# Substitutions in a nanobody designed against a Lysinibacillus protein

The target was a putative secreted protein from Lysinibacillus.

Target sequence: MYFSKVPGKLEEAESAFENYIEAQGVSENNIKSKEFNKNYKFGGYDITVTYKDEPSSYVYEYFYNAKTKKINLIVLDDGRSINEGIKYPPIKE

Starting nanobody (VHH), numbered sequentially along the chain: QWQLVESGGGLVQAGGSLRLSCTASGRTDDIITMGWYRQTAGNEREWVAYIFITGVARYADSVKGRFTISRDNAKNTVYLQMNSLKPEDTAVYYCAAWSQYNGKPVDPRYVDSWGQGTPVTVSS

Co-folded model of the target and the binder:
């Protein structure tokens, strides 16, 4: 497998993110901010999201790995990883 | 790599109900999404419904309020409860499965595995 099969690794990441948050039950109207950044460590994208229905200190970091085609999610509260009090928790892998 | 086995199709009068089942076997730990498509002669396959491993489901507009998709993750089985059936629901119903998030479940090109199909006939 090589990366020339499909242009648009961003398009893959966008589709994966959309499916992942749909599976979490997120309404798109609840997204306050969303930013895609290329992740040079994993050959994919990091999607940084804040939600209207979460505390303003909560930041959802979705990590899309283009090799594995998987998303991992970490939720930060003022930069510190949290595992409780999360409205949209990571999907069990 | 998975095998999908459908059951529950048949002949029913308009207004009636049917419940389709589809069980996945093989290396099923990778299945994230399961769903149903249908096809009439001379037409492309039409998406009906899908359900994520989380239980979150989506439906085509033509079946909303009449069809309900559900899944039993422990049995790797998806169900389609079809109520208030109409003659236009007549089709071969195909089970579908997906292992990745990076596709669109309403686009048949992203389906990783198909069942053999189970015919449904709704008579007027």
């Amino acid at each position: 497998m090589y990366f020339s099969k499909v242009p648009g690794k961003l398009e893959e990441a966008e589709s994966a993110f959309e499916n992942y948050i749909e599976a979490q039950g997120v309404s798109e109207n609840n997204i306050k901010s969303k930013e895609f950044n290329k992740n040079y460590k994993f050959g994919g994208y990091d999607i940084t999201v804040t939600y209207k229905d979460e505390p303003s200190s909560y930041v959802y970091e979705y990590f899309y790995n283009a090799k594995t085609k998987k998303i991992n999610l970490i939720v930060l509260d003022d930069g510190r990883s949290i595992n409780e009090g999360i409205k949209y928790p990571p999907i069990k892998e | 790599q998975w095998q999908l086995v459908e059951s529950g199709g048949g002949l029913v009068q308009a207004g009636g109900s049917l419940r389709l089942s589809c069980t996945a076997s093989g290396r099923t730990d990778d299945i994230i999404t399961m769903g149903w498509y249908r096809q009439t002669a001379g037409n492309e396959r039409e998406w009906v419904a899908y359900i994520f491993i989380t239980g979150v489901a989506r439906y085509a507009d033509s079946v909303k309020g009449r069809f309900t998709i559900s899944r039993d993750n422990a049995k790797n089985t998806v169900y389609l409860q079809m109520n208030s059936l109409k003659p236009e629901d007549t089709a071969v119903y195909y089970c579908a499965a997906w292992s990745q998030y990076n596709g669109k479940p309403v686009d048949p090109r992203y389906v990783d595995s198909w069942g053999q199909g189970t015919p449904v006939t709704v008579s007027s």

Every structure and every effect on binding described here came from computation, and none was measured in an experiment.

## Step 1: Y to K at position 101

The first substitution was Y to K at position 101, in CDR3. The tyrosine lay against target residues A16, N19, Y20 and I91, and made a backbone hydrogen bond to N19. Lysine was predicted to be severely damaging, so the starting design remained the incumbent. The variant could not be placed reliably on the target. A flexible, charged chain was probably a poor substitute for a ring on this largely nonpolar patch.

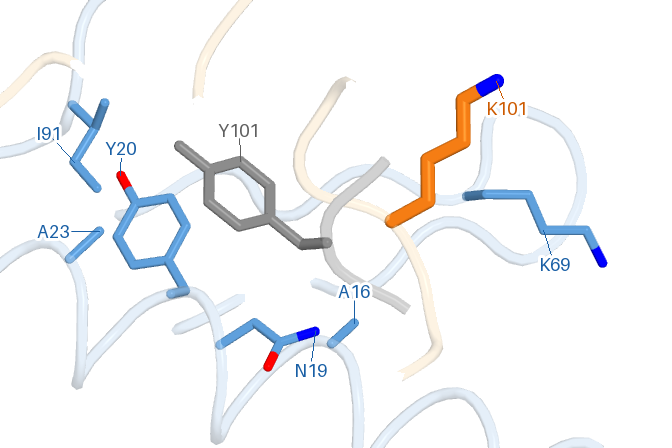
Y to K at position 101, with the old side chain in gray, the new one in orange, and target residues including A16, N19, Y20 and I91 in blue. Only one of the repeated predictions is pictured each time, with dashes for its possible hydrogen bonds; some don't hold up in repeat predictions, and the text doesn't count them.

## Step 2: T to L at position 54

In CDR2, T to L at position 54 replaced a threonine that touched the target's A23 and I91 and hydrogen-bonded to the A23 backbone. Predicted affinity was far lower, and no dependable binding mode emerged. Leucine has no hydroxyl for that bond, and it may also have been too large for the space.

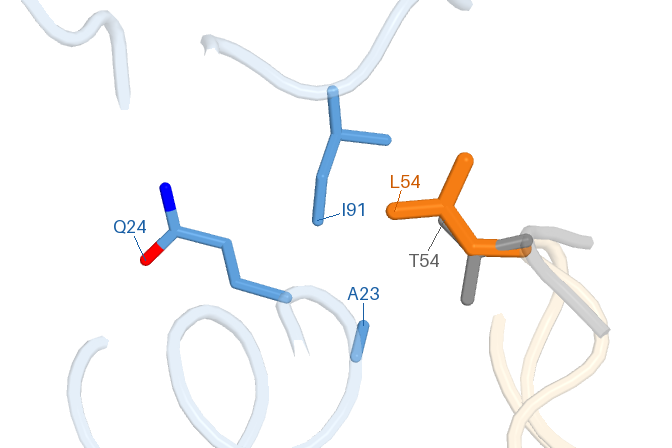
T to L at position 54, beside target residues A23, Q24 and I91.

## Step 3: G to A at position 103

G to A at position 103 added a methyl group in CDR3, where the glycine made backbone hydrogen bonds to S15 and N19 on the target helix. The substitution was predicted to impair binding. The nanobody's placement became uncertain, perhaps because this close approach needed a backbone conformation most accessible to glycine.

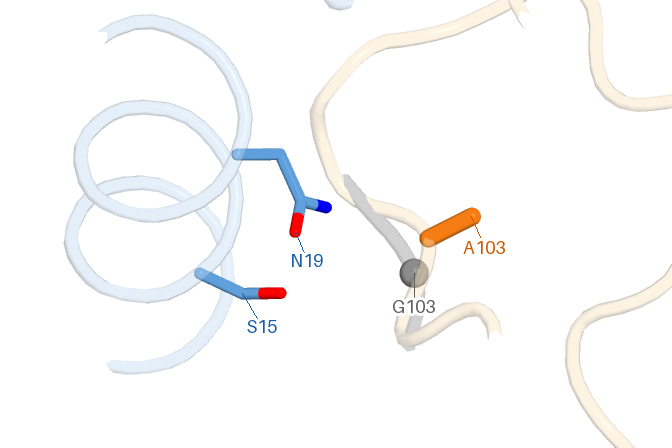
G to A at position 103, with target residues S15 and N19.

## Step 4: F to K at position 52

The CDR2 phenylalanine changed by F to K at position 52 rested on the target's N19, E22 and A23. Lysine was predicted to be very harmful, and the model did not settle on a complex. Although it might in principle have paired with E22, its charge apparently could not make up for losing a flat ring against the helix.

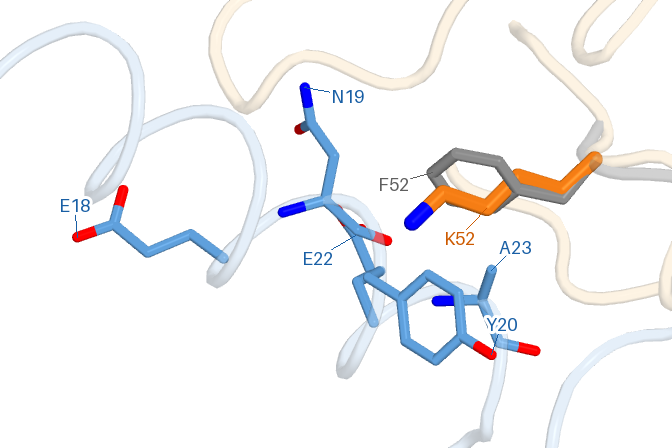
F to K at position 52, with the variant laid onto the incumbent's pose near target residues E18, N19, Y20, E22 and A23.

## Step 5: F to L at position 52

F to L at position 52 put a branched hydrophobic side chain where the ring had covered the target's N19, E22 and A23. Predicted affinity fell sharply. With no trustworthy pose to inspect, the simplest inference was that hydrophobicity alone did not suffice here.

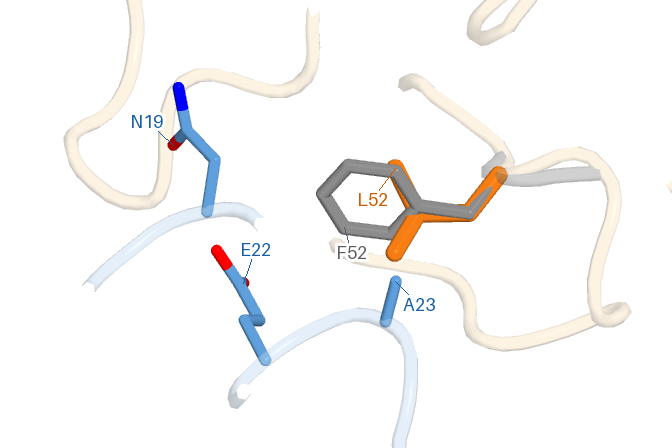
F to L at position 52, superimposed on the incumbent's pose beside target residues N19, E22 and A23.

## Step 6: F to M at position 52

F to M at position 52 exchanged the same ring, over the same three target residues, for a flexible nonpolar chain. This was predicted to impair binding severely, and the docking was again unreliable. Taken together, the three replacements suggested that this stretch of helix favored the breadth and rigidity of an aromatic face.

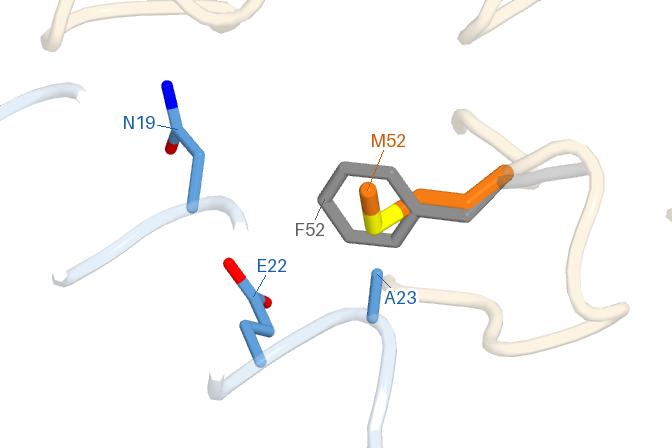
F to M at position 52, overlaid on the incumbent's pose with target residues N19, E22 and A23.

## Step 7: G to V at position 103

G to V at position 103 introduced a beta-branched residue where the glycine backbone bonded to the target's S15 and N19. Valine was predicted to be damaging and left the bound arrangement in doubt. Like alanine, it may have restricted the loop's shape or crowded its approach to the helix.

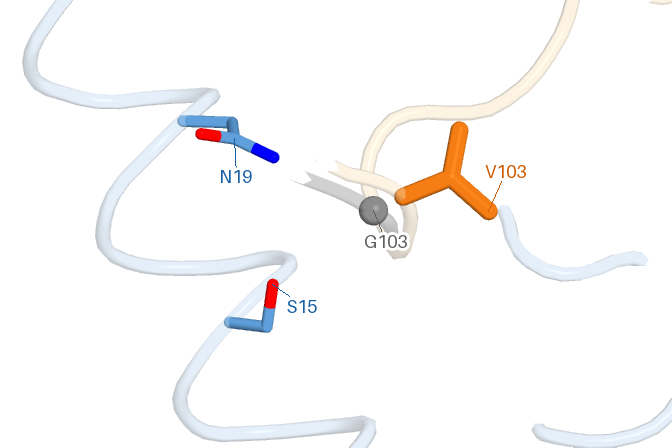
G to V at position 103, next to target residues S15 and N19.

## Step 8: R to T at position 58

R to T at position 58 shortened a CDR2 side chain that lay along the target's E22 and formed a salt bridge with it. Predicted affinity was lower than the incumbent's. Threonine still hydrogen-bonded to E22, but a neutral hydroxyl probably repaid only part of the lost charge pairing and packing.

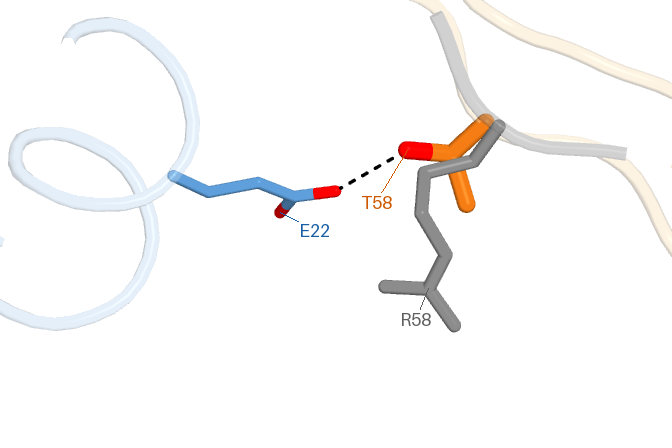
R to T at position 58, with target residue E22.

## Step 9: V to R at position 56

V to R at position 56, also in CDR2, replaced a valine in contact with the target's A23. The substitution was predicted to be harmful. Arginine kept that contact and reached the target's G25, but the nanobody's Y50 no longer packed against target E22. The longer chain seemed to gain its reach at the expense of a neighbor's fit.

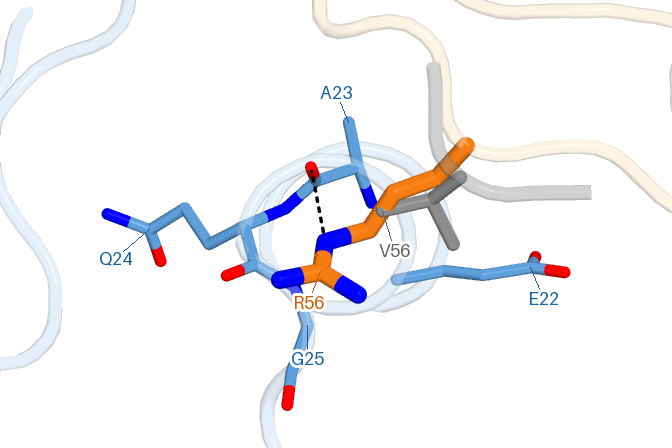
V to R at position 56, near target residues E22, A23, Q24 and G25.

## Step 10: V to N at position 56

V to N at position 56 placed a small polar residue where valine had met the target's A23. Asparagine was predicted to impair binding. It traded the packing for a hydrogen bond to the A23 backbone, which may not have covered the cost of taking an amide out of water. Both variants here pointed toward a compact, nonpolar side chain.

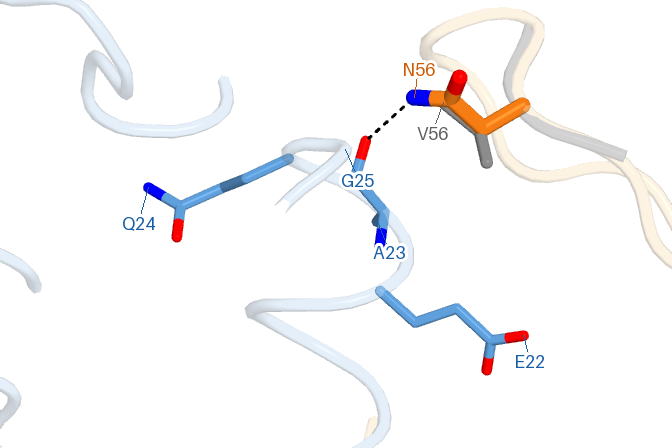
V to N at position 56, with target residues E22 through G25.

## Step 11: D to S at position 30

D to S at position 30 removed a negative charge from CDR1, at a residue with no consistent target contact. The substitution was predicted to be advantageous, and this variant became the incumbent. S30 lay against E93, at the end of the target chain, and the nanobody's I32 and I53 also gained contact with that glutamate. The aspartate had plausibly repelled E93, and a small neutral residue let it settle against the nanobody.

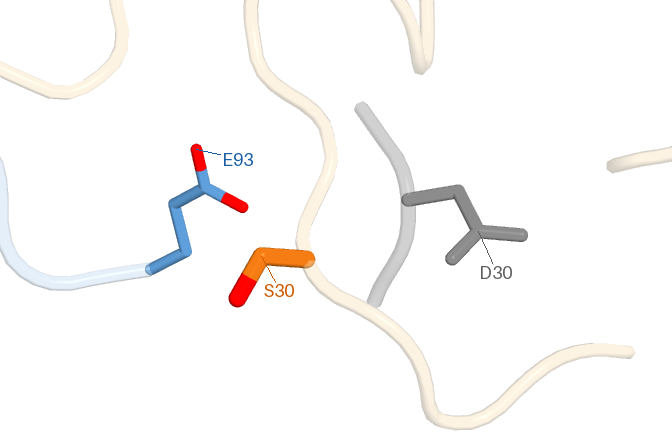
D to S at position 30, with target residue E93.

## Step 12: I to V at position 53

With S30 carried forward, I to V at position 53 trimmed one carbon from a CDR2 residue that now touched the target's E93. Predicted affinity was lower. Valine lost that contact and only grazed the target's I91, suggesting that isoleucine's extra length was needed to reach E93.

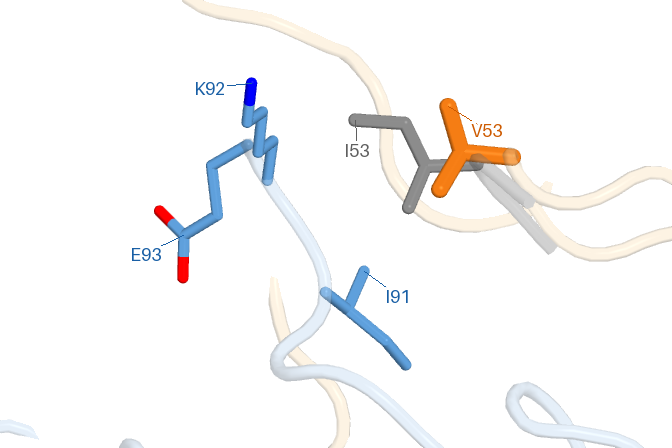
I to V at position 53, beside target residues I91, K92 and E93.

## Step 13: N to S at position 102

N to S at position 102 altered a CDR3 residue that leaned on the target's K69 in the incumbent, having made a backbone hydrogen bond to target S15 in the starting design. Serine was predicted to improve binding and joined S30 in a new incumbent. It sat against the target's A16, while the nanobody's P105 gained contact with target N19. The smaller side chain probably allowed the loop to lie more snugly along the helix.

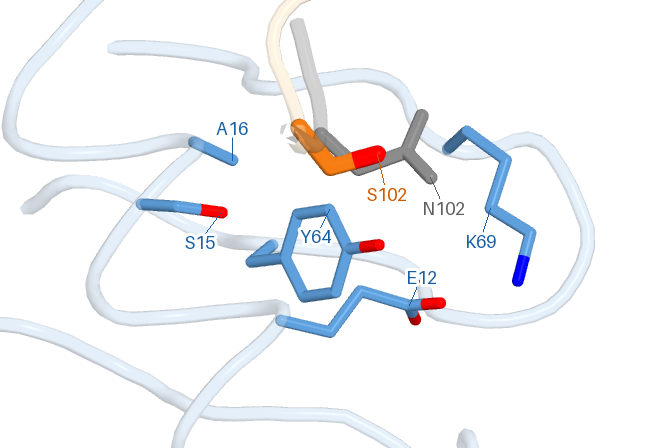
N to S at position 102, among target residues E12, S15, A16, Y64 and K69.

## Step 14: T to S at position 54

T to S at position 54 kept the hydroxyl and removed the methyl of the threonine that bonded to the target's A23 backbone and touched A23 and I91. This was predicted to be highly damaging, and no convincing complex was obtained. Read alongside leucine, serine suggested that the site needed both features of threonine: a hydrogen-bonding group and a small branch to fill the space beside it.

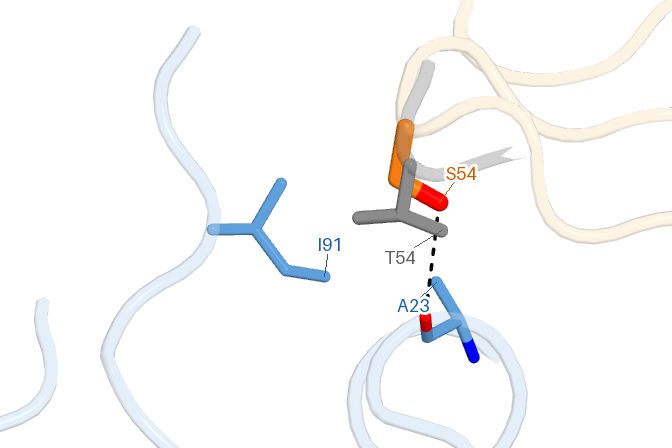
T to S at position 54, with target residues A23 and I91.

## Step 15: S to G at position 102

S to G at position 102 deleted the side chain resting on the target's A16. Predicted affinity was much lower. Glycine only brushed the target's A16, Y64 and K69, although the nanobody's Y101 gained a backbone-to-backbone hydrogen bond with K69. Lost packing and a more mobile loop may have outweighed that bond. Serine appeared to offer a useful size between glycine and asparagine.

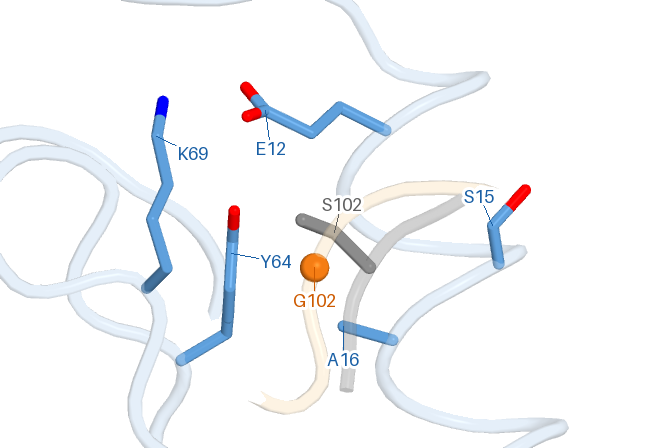
S to G at position 102, with target residues including A16, Y64 and K69.

## Step 16: G to H at position 103

G to H at position 103 put a ring on the residue whose backbone bonded to the target's S15 and N19. Histidine was predicted to impair binding greatly. The bond to N19 survived, but that to S15 did not, and the nanobody's Y101, S102 and P105 lost their respective contacts with target I91, A16 and N19. S102 instead touched the target's K69, and the nanobody's K104 formed a salt bridge with target E18. As with alanine and valine, a side chain here seemed to disturb the seating of CDR3.

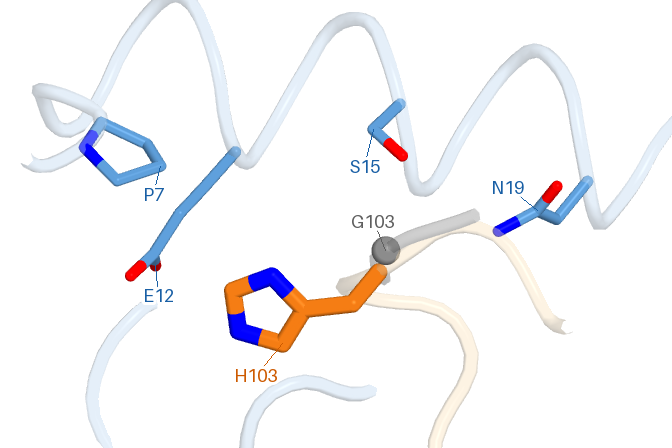
G to H at position 103, near target residues P7, E12, S15 and N19.

## Step 17: Y to F at position 50

Y to F at position 50 took the hydroxyl off a CDR2 tyrosine that both hydrogen-bonded to and lay against the target's E22. The substitution was predicted to be very harmful. The remaining ring scarcely met E22, so the hydroxyl had probably supplied the key interaction and held the two side chains together.

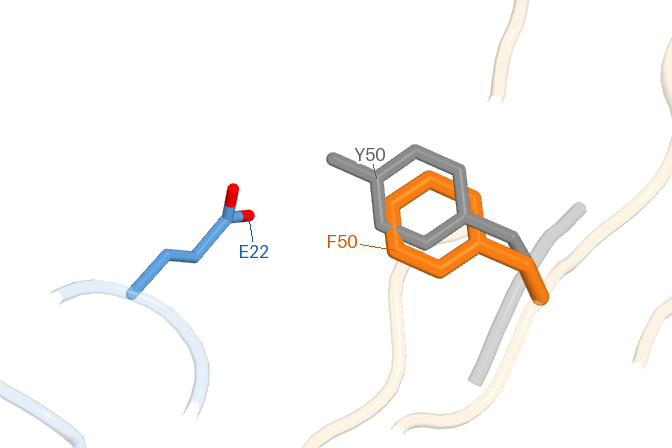
Y to F at position 50, with target residue E22.

## Step 18: Y to M at position 101

Y to M at position 101 offered an uncharged, flexible chain in place of the ring spanning the target's A16, N19, Y20 and I91. Predicted affinity dropped steeply. Methionine retained only the packing and backbone hydrogen bond with N19, and the nanobody's S102 and P105 lost their target contacts too. The tyrosine thus appeared to brace the surrounding loop as well as cover its own patch.

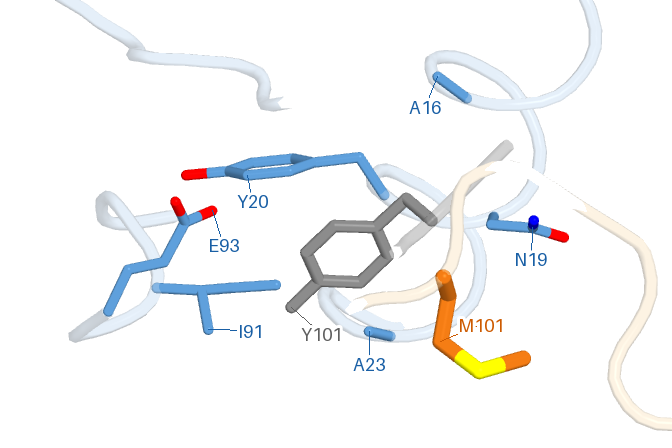
Y to M at position 101, with target residues including A16, N19, Y20 and I91.

## Step 19: Y to A at position 101

Y to A at position 101 left only a methyl group where the ring had met those four target residues. Alanine was predicted to be severely damaging, and the nanobody had no well-defined position on the target. Its backbone could in principle still have bonded to target N19, so this result, like those for lysine and methionine, implicated the loss of the tyrosine side chain.

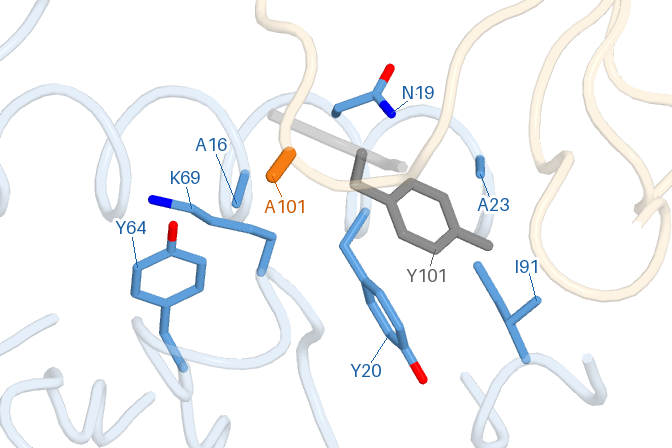
Y to A at position 101, surrounded by target residues including A16, N19, Y20 and I91.

## The best design and what the predictions favored

The best design was the incumbent established at step 13, carrying D to S at position 30 and N to S at position 102. Its predicted affinity was far higher than that of the starting nanobody, and its interface was modelled with confidence.

Final sequence: QWQLVESGGGLVQAGGSLRLSCTASGRTDSIITMGWYRQTAGNEREWVAYIFITGVARYADSVKGRFTISRDNAKNTVYLQMNSLKPEDTAVYYCAAWSQYSGKPVDPRYVDSWGQGTPVTVSS

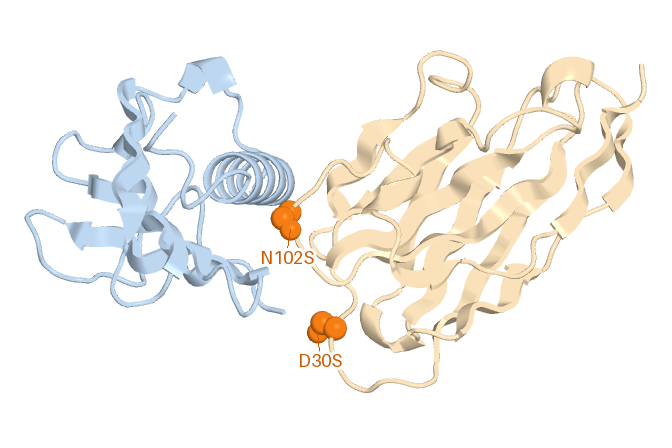
The whole final complex, with the target in pale blue, the nanobody in pale orange, and the substituted side chains S30 and S102 as orange spheres.

The predictions favored a binder that covered the target helix from S15 to A23 with two aromatic side chains: Y101 over the target's A16, N19, Y20 and nearby I91, and F52 over its N19, E22 and A23. The target's E22 was best served by a tyrosine hydroxyl at binder position 50 and an arginine at 58. Around target A23, the preference was for small branched residues, with threonine at 54 to bond to the backbone and valine at 56 to pack.

In CDR3, the models favored glycine at 103 for a close backbone approach and serine at 102 to meet the target's A16. At the edge of the site, they preferred a neutral serine at 30, which shared the target's E93 with the binder's I32 and I53.

The predictions argued against an acidic residue at binder position 30, nonaromatic replacements at 52 or 101, a side chain at 103, and long or polar residues at 56. Even conservative trimming at 50, 53 or 54 was predicted to impair binding, and a new hydrogen bond or salt bridge did not compensate when it came with the loss of existing packing.